Scientist: How does a nanobody hold a site where arginines and a glutamate sit among histidines and greasy side chains, spread over helices and loops? The target is an inner membrane protein from Enterobacterales, possibly just one domain of it.

Target sequence: MPLIPLREVAGWEHDLHAAMNNIQDEIDLVGESAASIDAYAATDPAECFAVLSEYFFSAPELFAPRFPALWQRFCHFYRQDPLARRRENGLQDEGDRRIVH

Starting nanobody: EVQLVESGGGLVQPGGSLRLSCAASGFTISTYTMAWFRQAPGKEREFVAESISGVPPIYGASVVGRFTMSRDDSKNTVYLQMNSLRAEDTAVYYCAAARDYPSDDDFDYWGQGTLVTVSS

In silico complex, binder last:
């Protein structure tokens, strides 16, 4: 687990568990192989953080609308806003297609 | 001399709204971590919200979805919009500032606080 300030621990726990439940609900509905996020993310908060950190940088346009509260925590933790950076740099779907593969 | 001066507290009914302000002087907030804390009588100080320039604010679990923190760097001021207020939100609200990202709530500067009372 990354070091986070004590003042933020309860909020992180709440938001990570909400994301884990959301991910697990998708897995339960469509199965692991069809789910959009690695099932490892639903196993515990540390794994959820690790998996979602990859998505934070690689697919911010998918992360932010799905987990808006957690998105704010990740932006604050990494001191970056990859969604804003994509818009500022004019990145388009071509870059995202490369990531898909 | 560094100062943080909170204002906007008062008496409000449950379900109501208030907007708090914190005017900073003696330093520029743009490079600081700015935060709101609150303390009810007999309770430990509780984290409410935190802002770093260039990224969205974060919130304590008890206020997420109801409170919105914002900053106006041109006025060297931060705000806390409090909606859907509850009796449990009754507290003295403090503005705090830190140069670094403090790990234990040991912020460099604190205001004197503004009282918010939520009561029928």
């Amino acid at each position: 687990m990354p070091l986070i300030p004590l003042r933020e621990v309860a909020g992180w726990e709440h938001d990570l568990h909400a994301a884990m439940n959301n991910i697990q609900d998708e897995i339960d509905l469509v199965g692991e192989s069809a789910a959009s996020i690695d099932a490892y993310a639903a196993t515990d908060p540390a794994e959820c953080f690790a998996v979602l950190s990859e998505y934070f940088f690689s697919a911010p346009e998918l992360f932010a609308p799905r987990f808006p509260a957690l998105w704010q925590r990740f932006c604050h933790f990494y001191r970056q806003d990859p969604l804003a950076r994509r818009r500022e740099n004019g990145l388009q779907d071509e870059g995202d297609r490369r990531i898909v593969h | 001399e560094v100062q943080l001066v909170e204002s906007g507290g008062g008496l409000v009914q449950p379900g109501g709204s208030l907007r708090l302000s914190c005017a900073a002087s003696g330093f520029t907030i743009s490079t600081y971590t700015m935060a709101w804390f609150r303390q009810a009588p007999g309770k430990e100080r509780e984290f409410v919200a935190e802002s770093i320039s260039g990224v969205p604010p974060i919130y304590g679990a008890s206020v997420v979805g109801r409170f919105t923190m914002s900053r106006d760097d041109s006025k060297n001021t931060v705000y806390l919009q409090m909606n859907s207020l509850r009796a449990e939100d009754t507290a003295v609200y403090y503005c705090a500032a830190a140069r670094d990202y403090p790990s234990d709530d040991d912020f460099d500067y604190w205001g004197q606080g503004t009282l918010v009372t939520v009561s029928s």

Colleague: Structures and outcomes here are all computed, not measured. Numbering is sequential along each chain, with no antibody scheme. Initially, the binder's Phe47, Glu50, Asp105 and Phe107 surround target Arg7, both acids forming salt bridges. Its CDR2 loop lies against target Gln72, Arg73, Cys75, His76, Arg79 and Gln80. The best design so far is each round's parent.

Scientist: True or false: the S51K, S103P, D105N variant is predicted to bind less tightly than the parent.

Colleague: False; predicted binding is roughly equal, so the parent stays. In CDR2, Lys51 only grazes target His76, as serine did. In CDR3, Pro103 gains a backbone hydrogen bond with target Leu6, while Asn105 still touches target Arg7 but loses the salt bridge. Gains and losses may cancel.

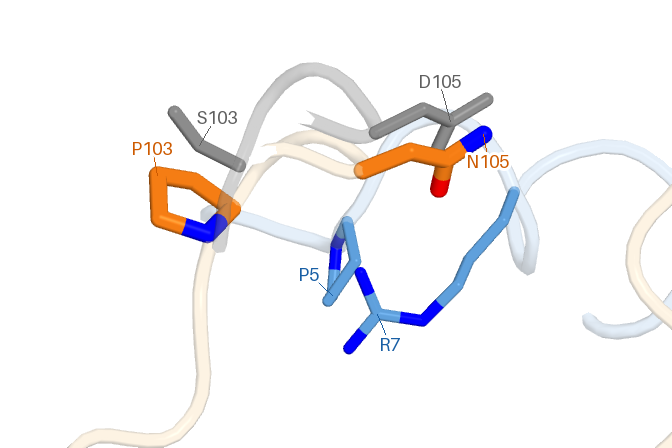
S103P and D105N near target Pro5 and Arg7, with old side chains gray, new ones orange and target residues blue. The close-ups each come from a single predicted structure, whose polar contacts are dashed; the text follows the consensus of the predictions, so the two can differ.

Scientist: With Y59Q and Y101S, would the nanobody lose grip?

Colleague: No, its modelled grip stays about the same, and neither is kept. CDR2 position 59 retains its backbone hydrogen bond to target Arg73. In CDR3, Tyr101 lay against target Pro5 and His76 and hydrogen-bonded to Glu8; serine bonds to target Arg7 instead, perhaps compensating.

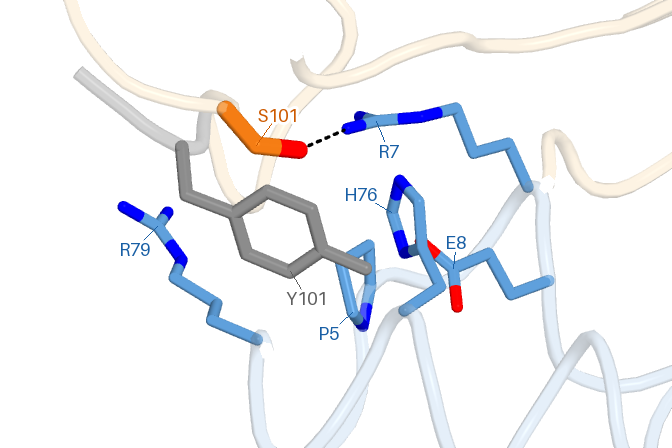
Y101S with target Pro5, Arg7, Glu8, His76 and Arg79.

Scientist: What's the binding outcome of G54Y, I58Y and D105S?

Colleague: A large predicted reduction, with no reliable docking, so the parent stands. In CDR2, Gly54 had no steady contact, while Ile58 nestled against target Glu8, Arg73 and His76. Serine also cannot replace Asp105's salt bridge. This round cannot separate those changes.

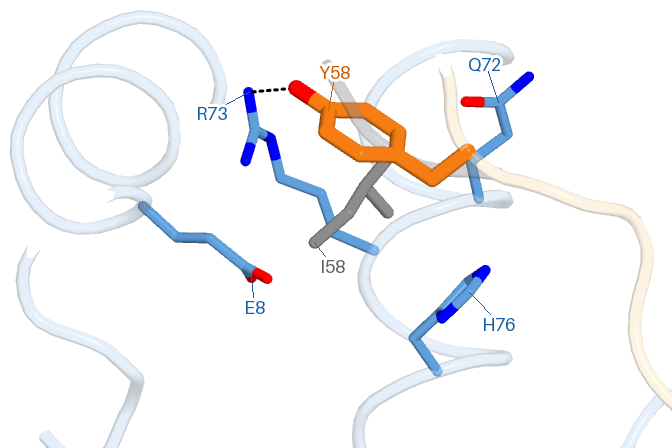
I58Y with target Glu8, Gln72, Arg73 and His76.

Scientist: I only want mutations that improve binding. Does I58F qualify?

Colleague: It doesn't; predicted binding falls sharply and the placement becomes uncertain. We keep Ile58. This mutation stands alone and phenylalanine is also hydrophobic, so I infer that the space between target Glu8, Arg73 and His76 demands a particular shape.

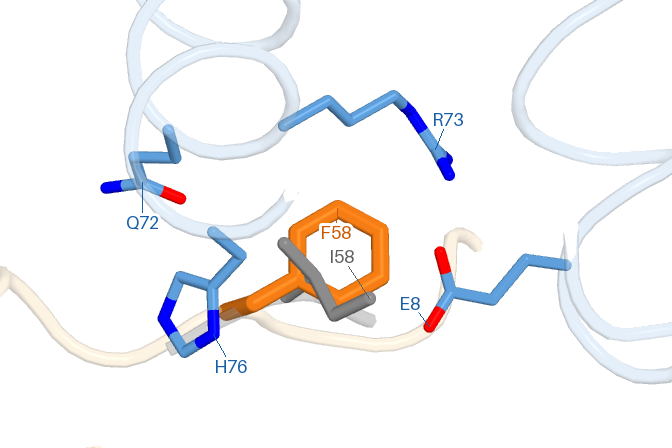
I58F with target Glu8, Gln72, Arg73 and His76.

Scientist: True or false: S103M weakens predicted binding.

Colleague: False; it strengthens it, and this becomes the parent. Ser103 in CDR3 only brushed target Pro5 and Leu6, whereas methionine packs against target Leu3, Ile4 and Pro5. A long, flexible, nonpolar chain plausibly suits that greasy loop. Binder Asp104 also gains a backbone hydrogen bond to target Arg7.

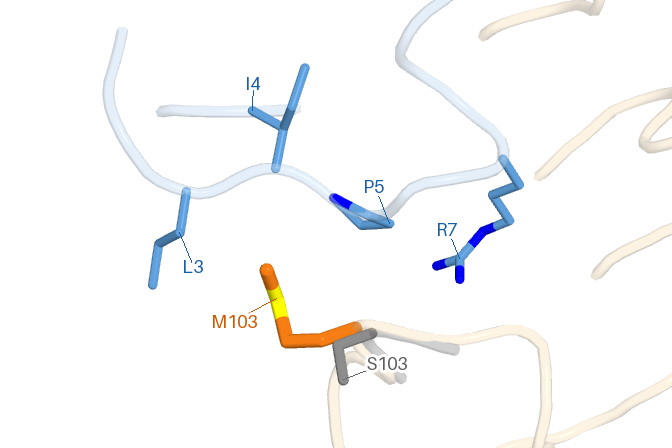
S103M with target Leu3, Ile4, Pro5 and Arg7.

Scientist: Would E50G, I52R and I58L together loosen the grip?

Colleague: Yes, drastically in the prediction, leaving no dependable pose. All are dropped. These CDR2 mutations remove Glu50's salt bridge to target Arg7, put a positive charge where Ile52 met target His76 and Arg79, and reshape position 58. Any could be responsible.

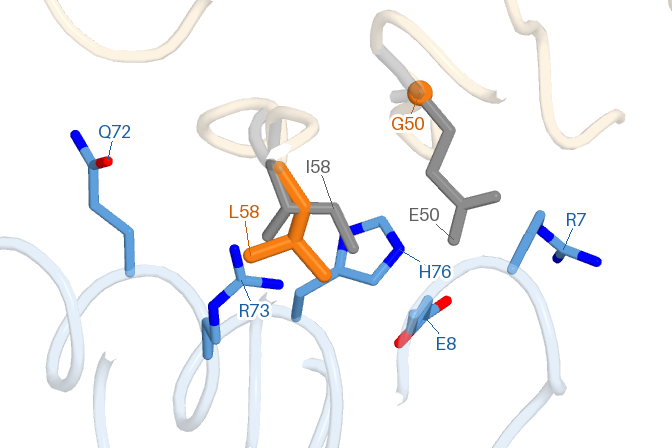
I58L and E50G, laid onto the earlier design's pose, with target Arg7, Glu8, Gln72, Arg73 and His76.

Scientist: What comes of E50N, M103F and D105N?

Colleague: A steep reduction in predicted binding, without a credible complex, so the parent stays. Both binder acids that paired with target Arg7 become neutral, and a rigid ring replaces the methionine on the target's Leu3 to Pro5 loop. D105N was tolerated in the first round, making the other two likelier suspects.

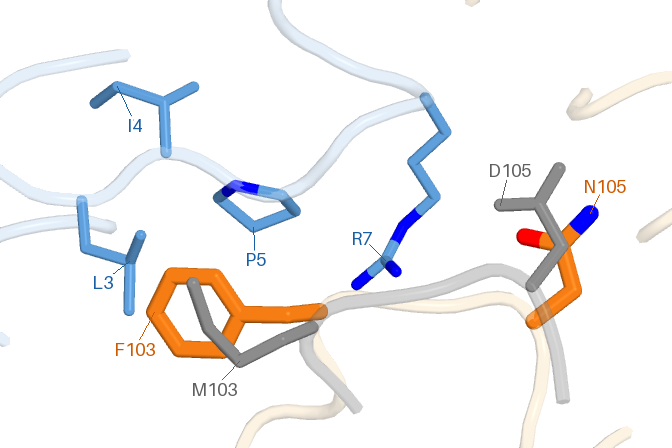
M103F and D105N with target Leu3, Ile4, Pro5 and Arg7.

Scientist: Does Y59W with M103E qualify as an improvement?

Colleague: It doesn't; predicted binding goes down, and neither carries forward. Trp59 keeps the backbone bond to target Arg73 and adds a hydrogen bond to Gln72. But Glu103 merely skims target Pro5 and Arg7. Trading methionine's nonpolar packing for a charge is the likely cost, though it isn't isolated.

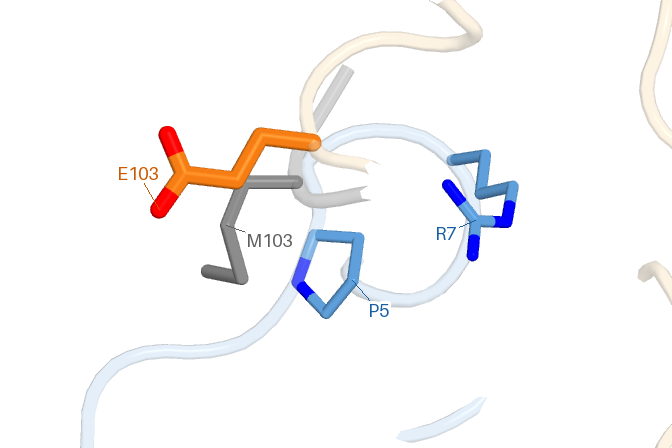
M103E with target Pro5 and Arg7, the old binder laid onto the new pose.

Scientist: True or false: the E50K, P57W, D104N variant binds less tightly.

Colleague: True, much less tightly by prediction, with no trustworthy pose. The parent remains. Lys50 would put a positive charge beside target Arg7, where glutamate attracted it. That may be the trouble, but CDR2's Pro57, which grazed target Gln72, also becomes bulky, and Asp104, backbone-bonded to target Arg7, loses its charge.

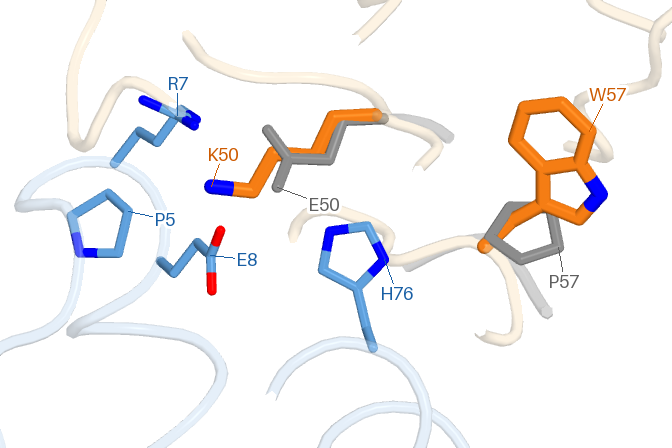
E50K and P57W, laid onto the earlier design's pose, with target Pro5, Arg7, Glu8 and His76.

Scientist: Would V55E with P102A lose grip?

Colleague: Yes, the expected grip loosens greatly and the docking is unreliable, so both are discarded. Val55 in CDR2 rested on target Cys75, Arg79 and Gln80, where a charge may be costly to bury despite the arginine. Pro102 in CDR3 made a backbone hydrogen bond to target Arg7, and alanine may relax the loop that presents it.

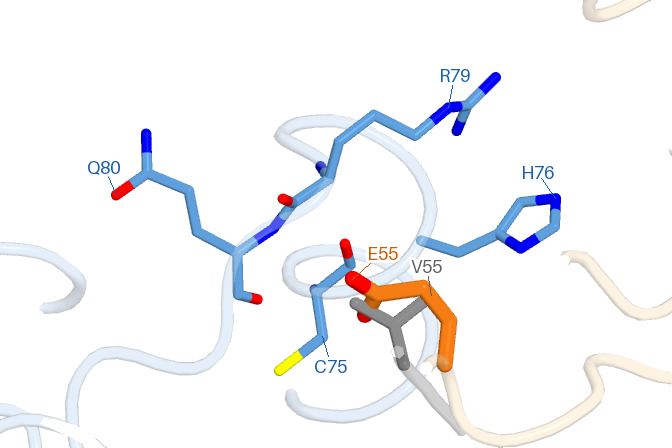
V55E with target Cys75, His76, Arg79 and Gln80.

Scientist: What's the outcome of I58K with M103W?

Colleague: A large predicted reduction, with no convincing placement; the parent holds. Lysine brings charge into Ile58's spot beside target Glu8, Arg73 and His76, and tryptophan may be too bulky for methionine's place on the target's greasy loop. Their shares are unknown.

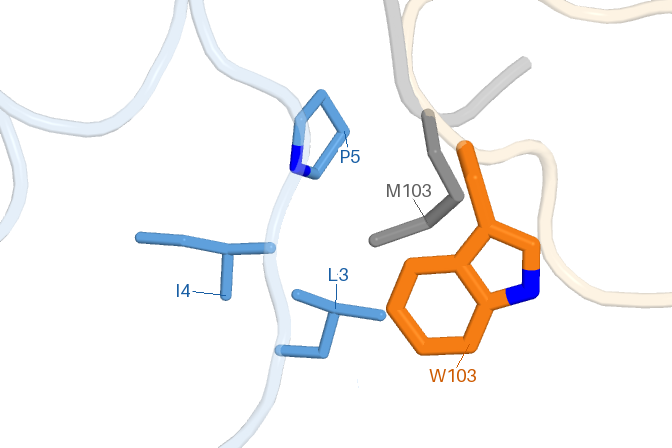
M103W with target Leu3, Ile4 and Pro5.

Scientist: Do S51M and Y59V make the cut?

Colleague: They do; predicted binding goes up, and both enter the parent. Position 51 loses its faint touch on target His76, and Val59 keeps the backbone bond to target Arg73. The new packing is elsewhere: binder Ala61 on target Ala10, and binder Val64 on target His14. The nanobody may settle differently, but the mutated residues' own contacts don't explain the gain.

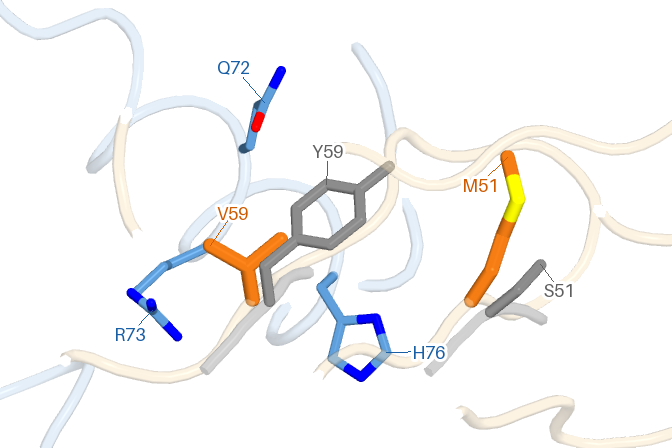
Y59V and S51M with target Gln72, Arg73 and His76.

Scientist: True or false: M103L binds less tightly than the parent.

Colleague: True, it is predicted to, so Met103 stays. Leucine still covers target Ile4 and Pro5 and adds a backbone bond with Leu6, but no longer reaches Leu3. Binder Val64 also leaves target His14. Methionine's reach and flexibility seem to matter beyond simple greasiness.

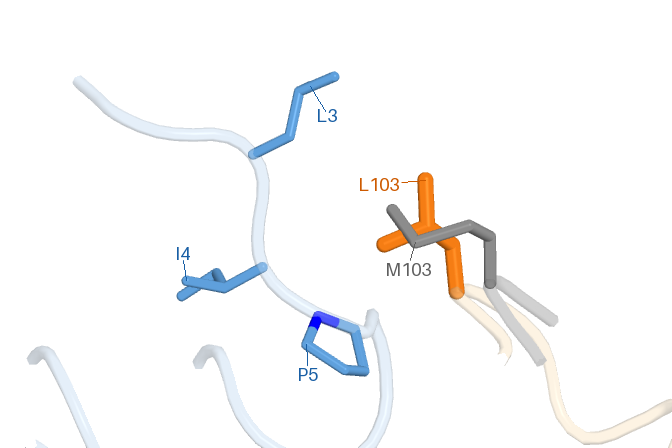
M103L with target Leu3, Ile4 and Pro5.

Scientist: Would V55F, P56N and V59Y loosen the grip?

Colleague: No, the modelled grip tightens, giving a new parent. Phe55 keeps valine's contacts with target Cys75, Arg79 and Gln80 and adds His76, plausibly because a ring covers more surface. Its neighbor Asn56 stays on target Gln72, gives up proline's contact with Cys75 and gains a backbone hydrogen bond to His76. Restored Tyr59 still bonds to target Arg73. Binder Phe37 now meets target Arg7, while binder Val64 leaves target His14. No single mutation can take the credit.

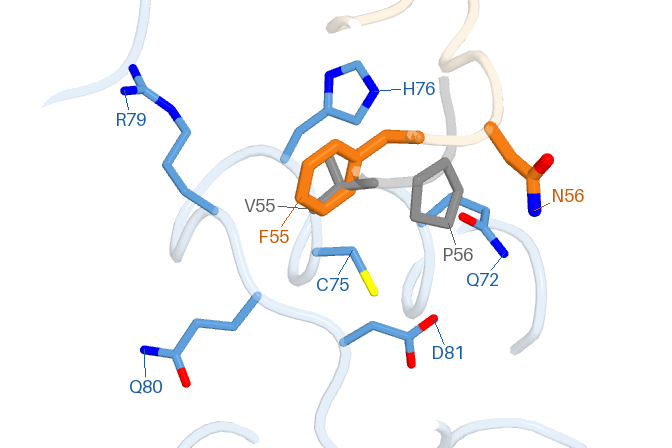
V55F and P56N with target Gln72, Cys75, His76, Arg79, Gln80 and Asp81.

Scientist: What does Y101F do to binding?

Colleague: No meaningful shift is predicted, so Tyr101 stays. Phenylalanine preserves the packing on target Pro5 and Arg79 and loses the hydrogen bond to Glu8. That bond apparently adds little, perhaps because water serves those polar groups equally well.

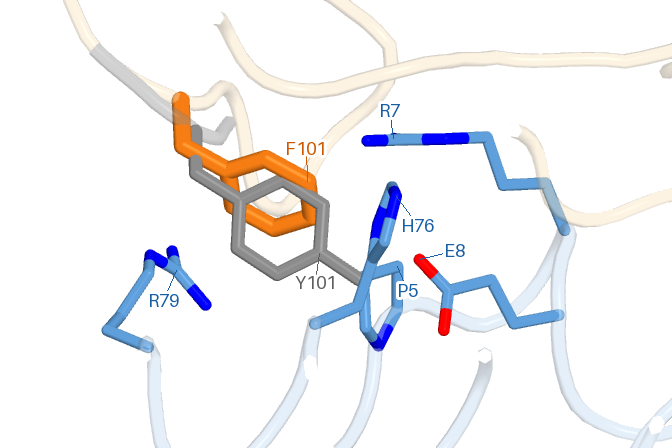
Y101F with target Pro5, Arg7, Glu8, His76 and Arg79.

Scientist: Does D105N alone earn a place?

Colleague: It doesn't; predicted binding is flat, and the parent is unchanged. Asparagine still lies against target Arg7 without the salt bridge. That charge pair looks dispensable, possibly because binder Glu50 already supplies a partner.

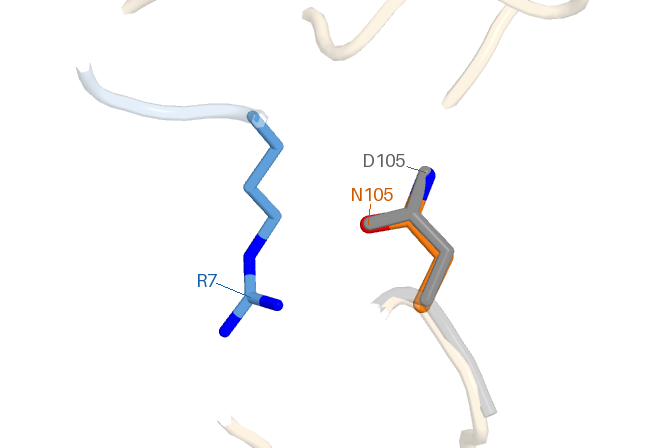
D105N with target Arg7.

Scientist: True or false: I52T with D104W weakens binding.

Colleague: True, and the predicted loss is large, so neither is kept. Ile52 packed against target His76 and Arg79, while the smaller, more polar threonine hardly reaches His76. Trp104 touches target Leu6 but forfeits the backbone bond to Arg7. Either loss could matter.

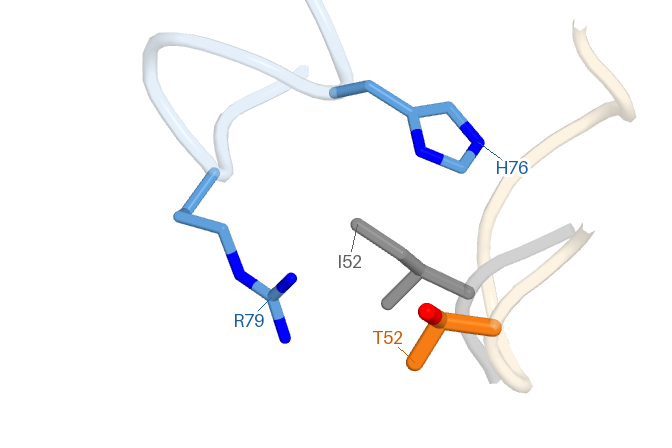
I52T with target His76 and Arg79.

Scientist: Would Y101L with F107I lose grip?

Colleague: Yes, the computed grip loosens, and the parent stays. Leu101 only brushes target Arg79, losing Pro5 and Glu8, and Ile107 in CDR3 scarcely meets target Arg7, where phenylalanine packed. Binder Pro102 also loses its bond to that arginine. Since serine was tolerated at 101 in an earlier pairing, I suspect the missing ring at 107, though that is unproven.

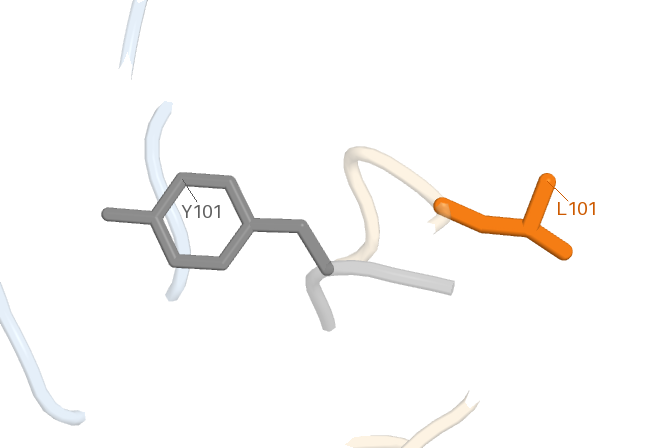
Y101L, the old binder laid onto the new pose, with no target residue close enough to draw.

Scientist: What's the outcome of I52N, N56V and I58Y?

Colleague: A large predicted reduction, with no reliable pose, so none is adopted. Position 52 turns polar against target His76 and Arg79, position 56 changes shape where it bonded to His76, and 58 again carries a ring. The I58F result suggests that ring could be enough.

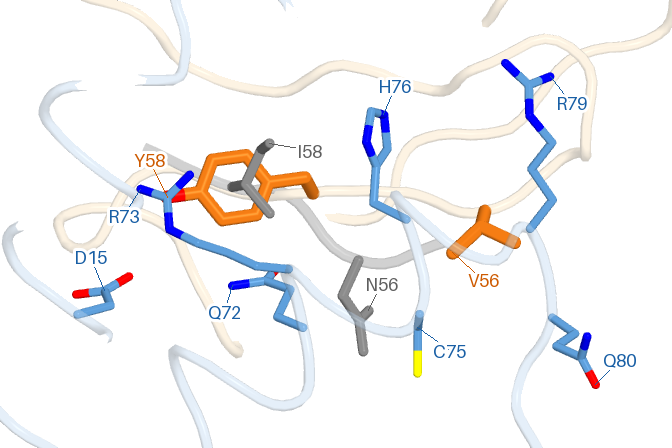
I58Y and N56V with target Asp15, Gln72, Arg73, Cys75, His76, Arg79 and Gln80.

Scientist: Which design comes out best overall?

Colleague: The one carrying S51M, V55F, P56N and S103M. It is predicted to bind far better than the start, with a confidently modelled interface.

Final nanobody: EVQLVESGGGLVQPGGSLRLSCAASGFTISTYTMAWFRQAPGKEREFVAEMISGFNPIYGASVVGRFTMSRDDSKNTVYLQMNSLRAEDTAVYYCAAARDYPMDDDFDYWGQGTLVTVSS

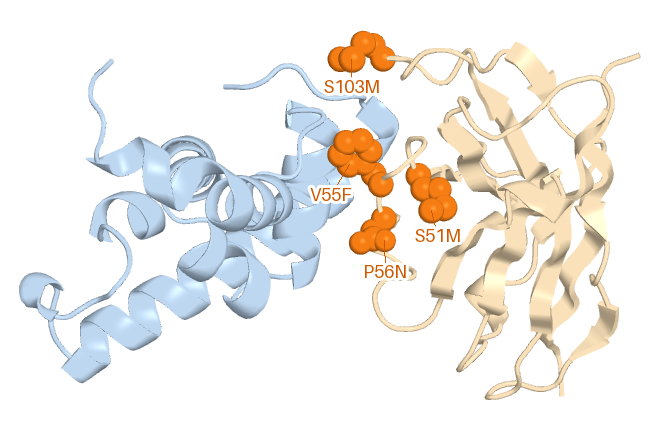
The final complex, with the target pale blue, the binder pale orange and side chains that differ from the start as orange spheres.

Scientist: So what does this target want from a binder?

Colleague: The predictions favor enclosing target Arg7 with binder Phe37, Phe47 and Phe107, an acid at 50, and backbone hydrogen bonds from 102 and 104. Every variant that replaced Glu50 fared badly, although always alongside other mutations. Along the target's Gln72 to Gln80 stretch, they favor isoleucine at binder positions 52 and 58, with Phe55 and Asn56 as a pair. On the target's Leu3 to Pro5 loop, they favor a long, flexible methionine at binder 103.

There is more freedom at binder 59, which bonds through its backbone, and neither Tyr101's hydroxyl nor Asp105's charge seems necessary. The clearest things to avoid are a ring at 58 and shortening Met103 to leucine. On the weaker evidence of combined mutations, also avoid polar residues at 52, charge at 55, 58 or 103, rings at 103, and removing the acid at 50 or the ring at 107.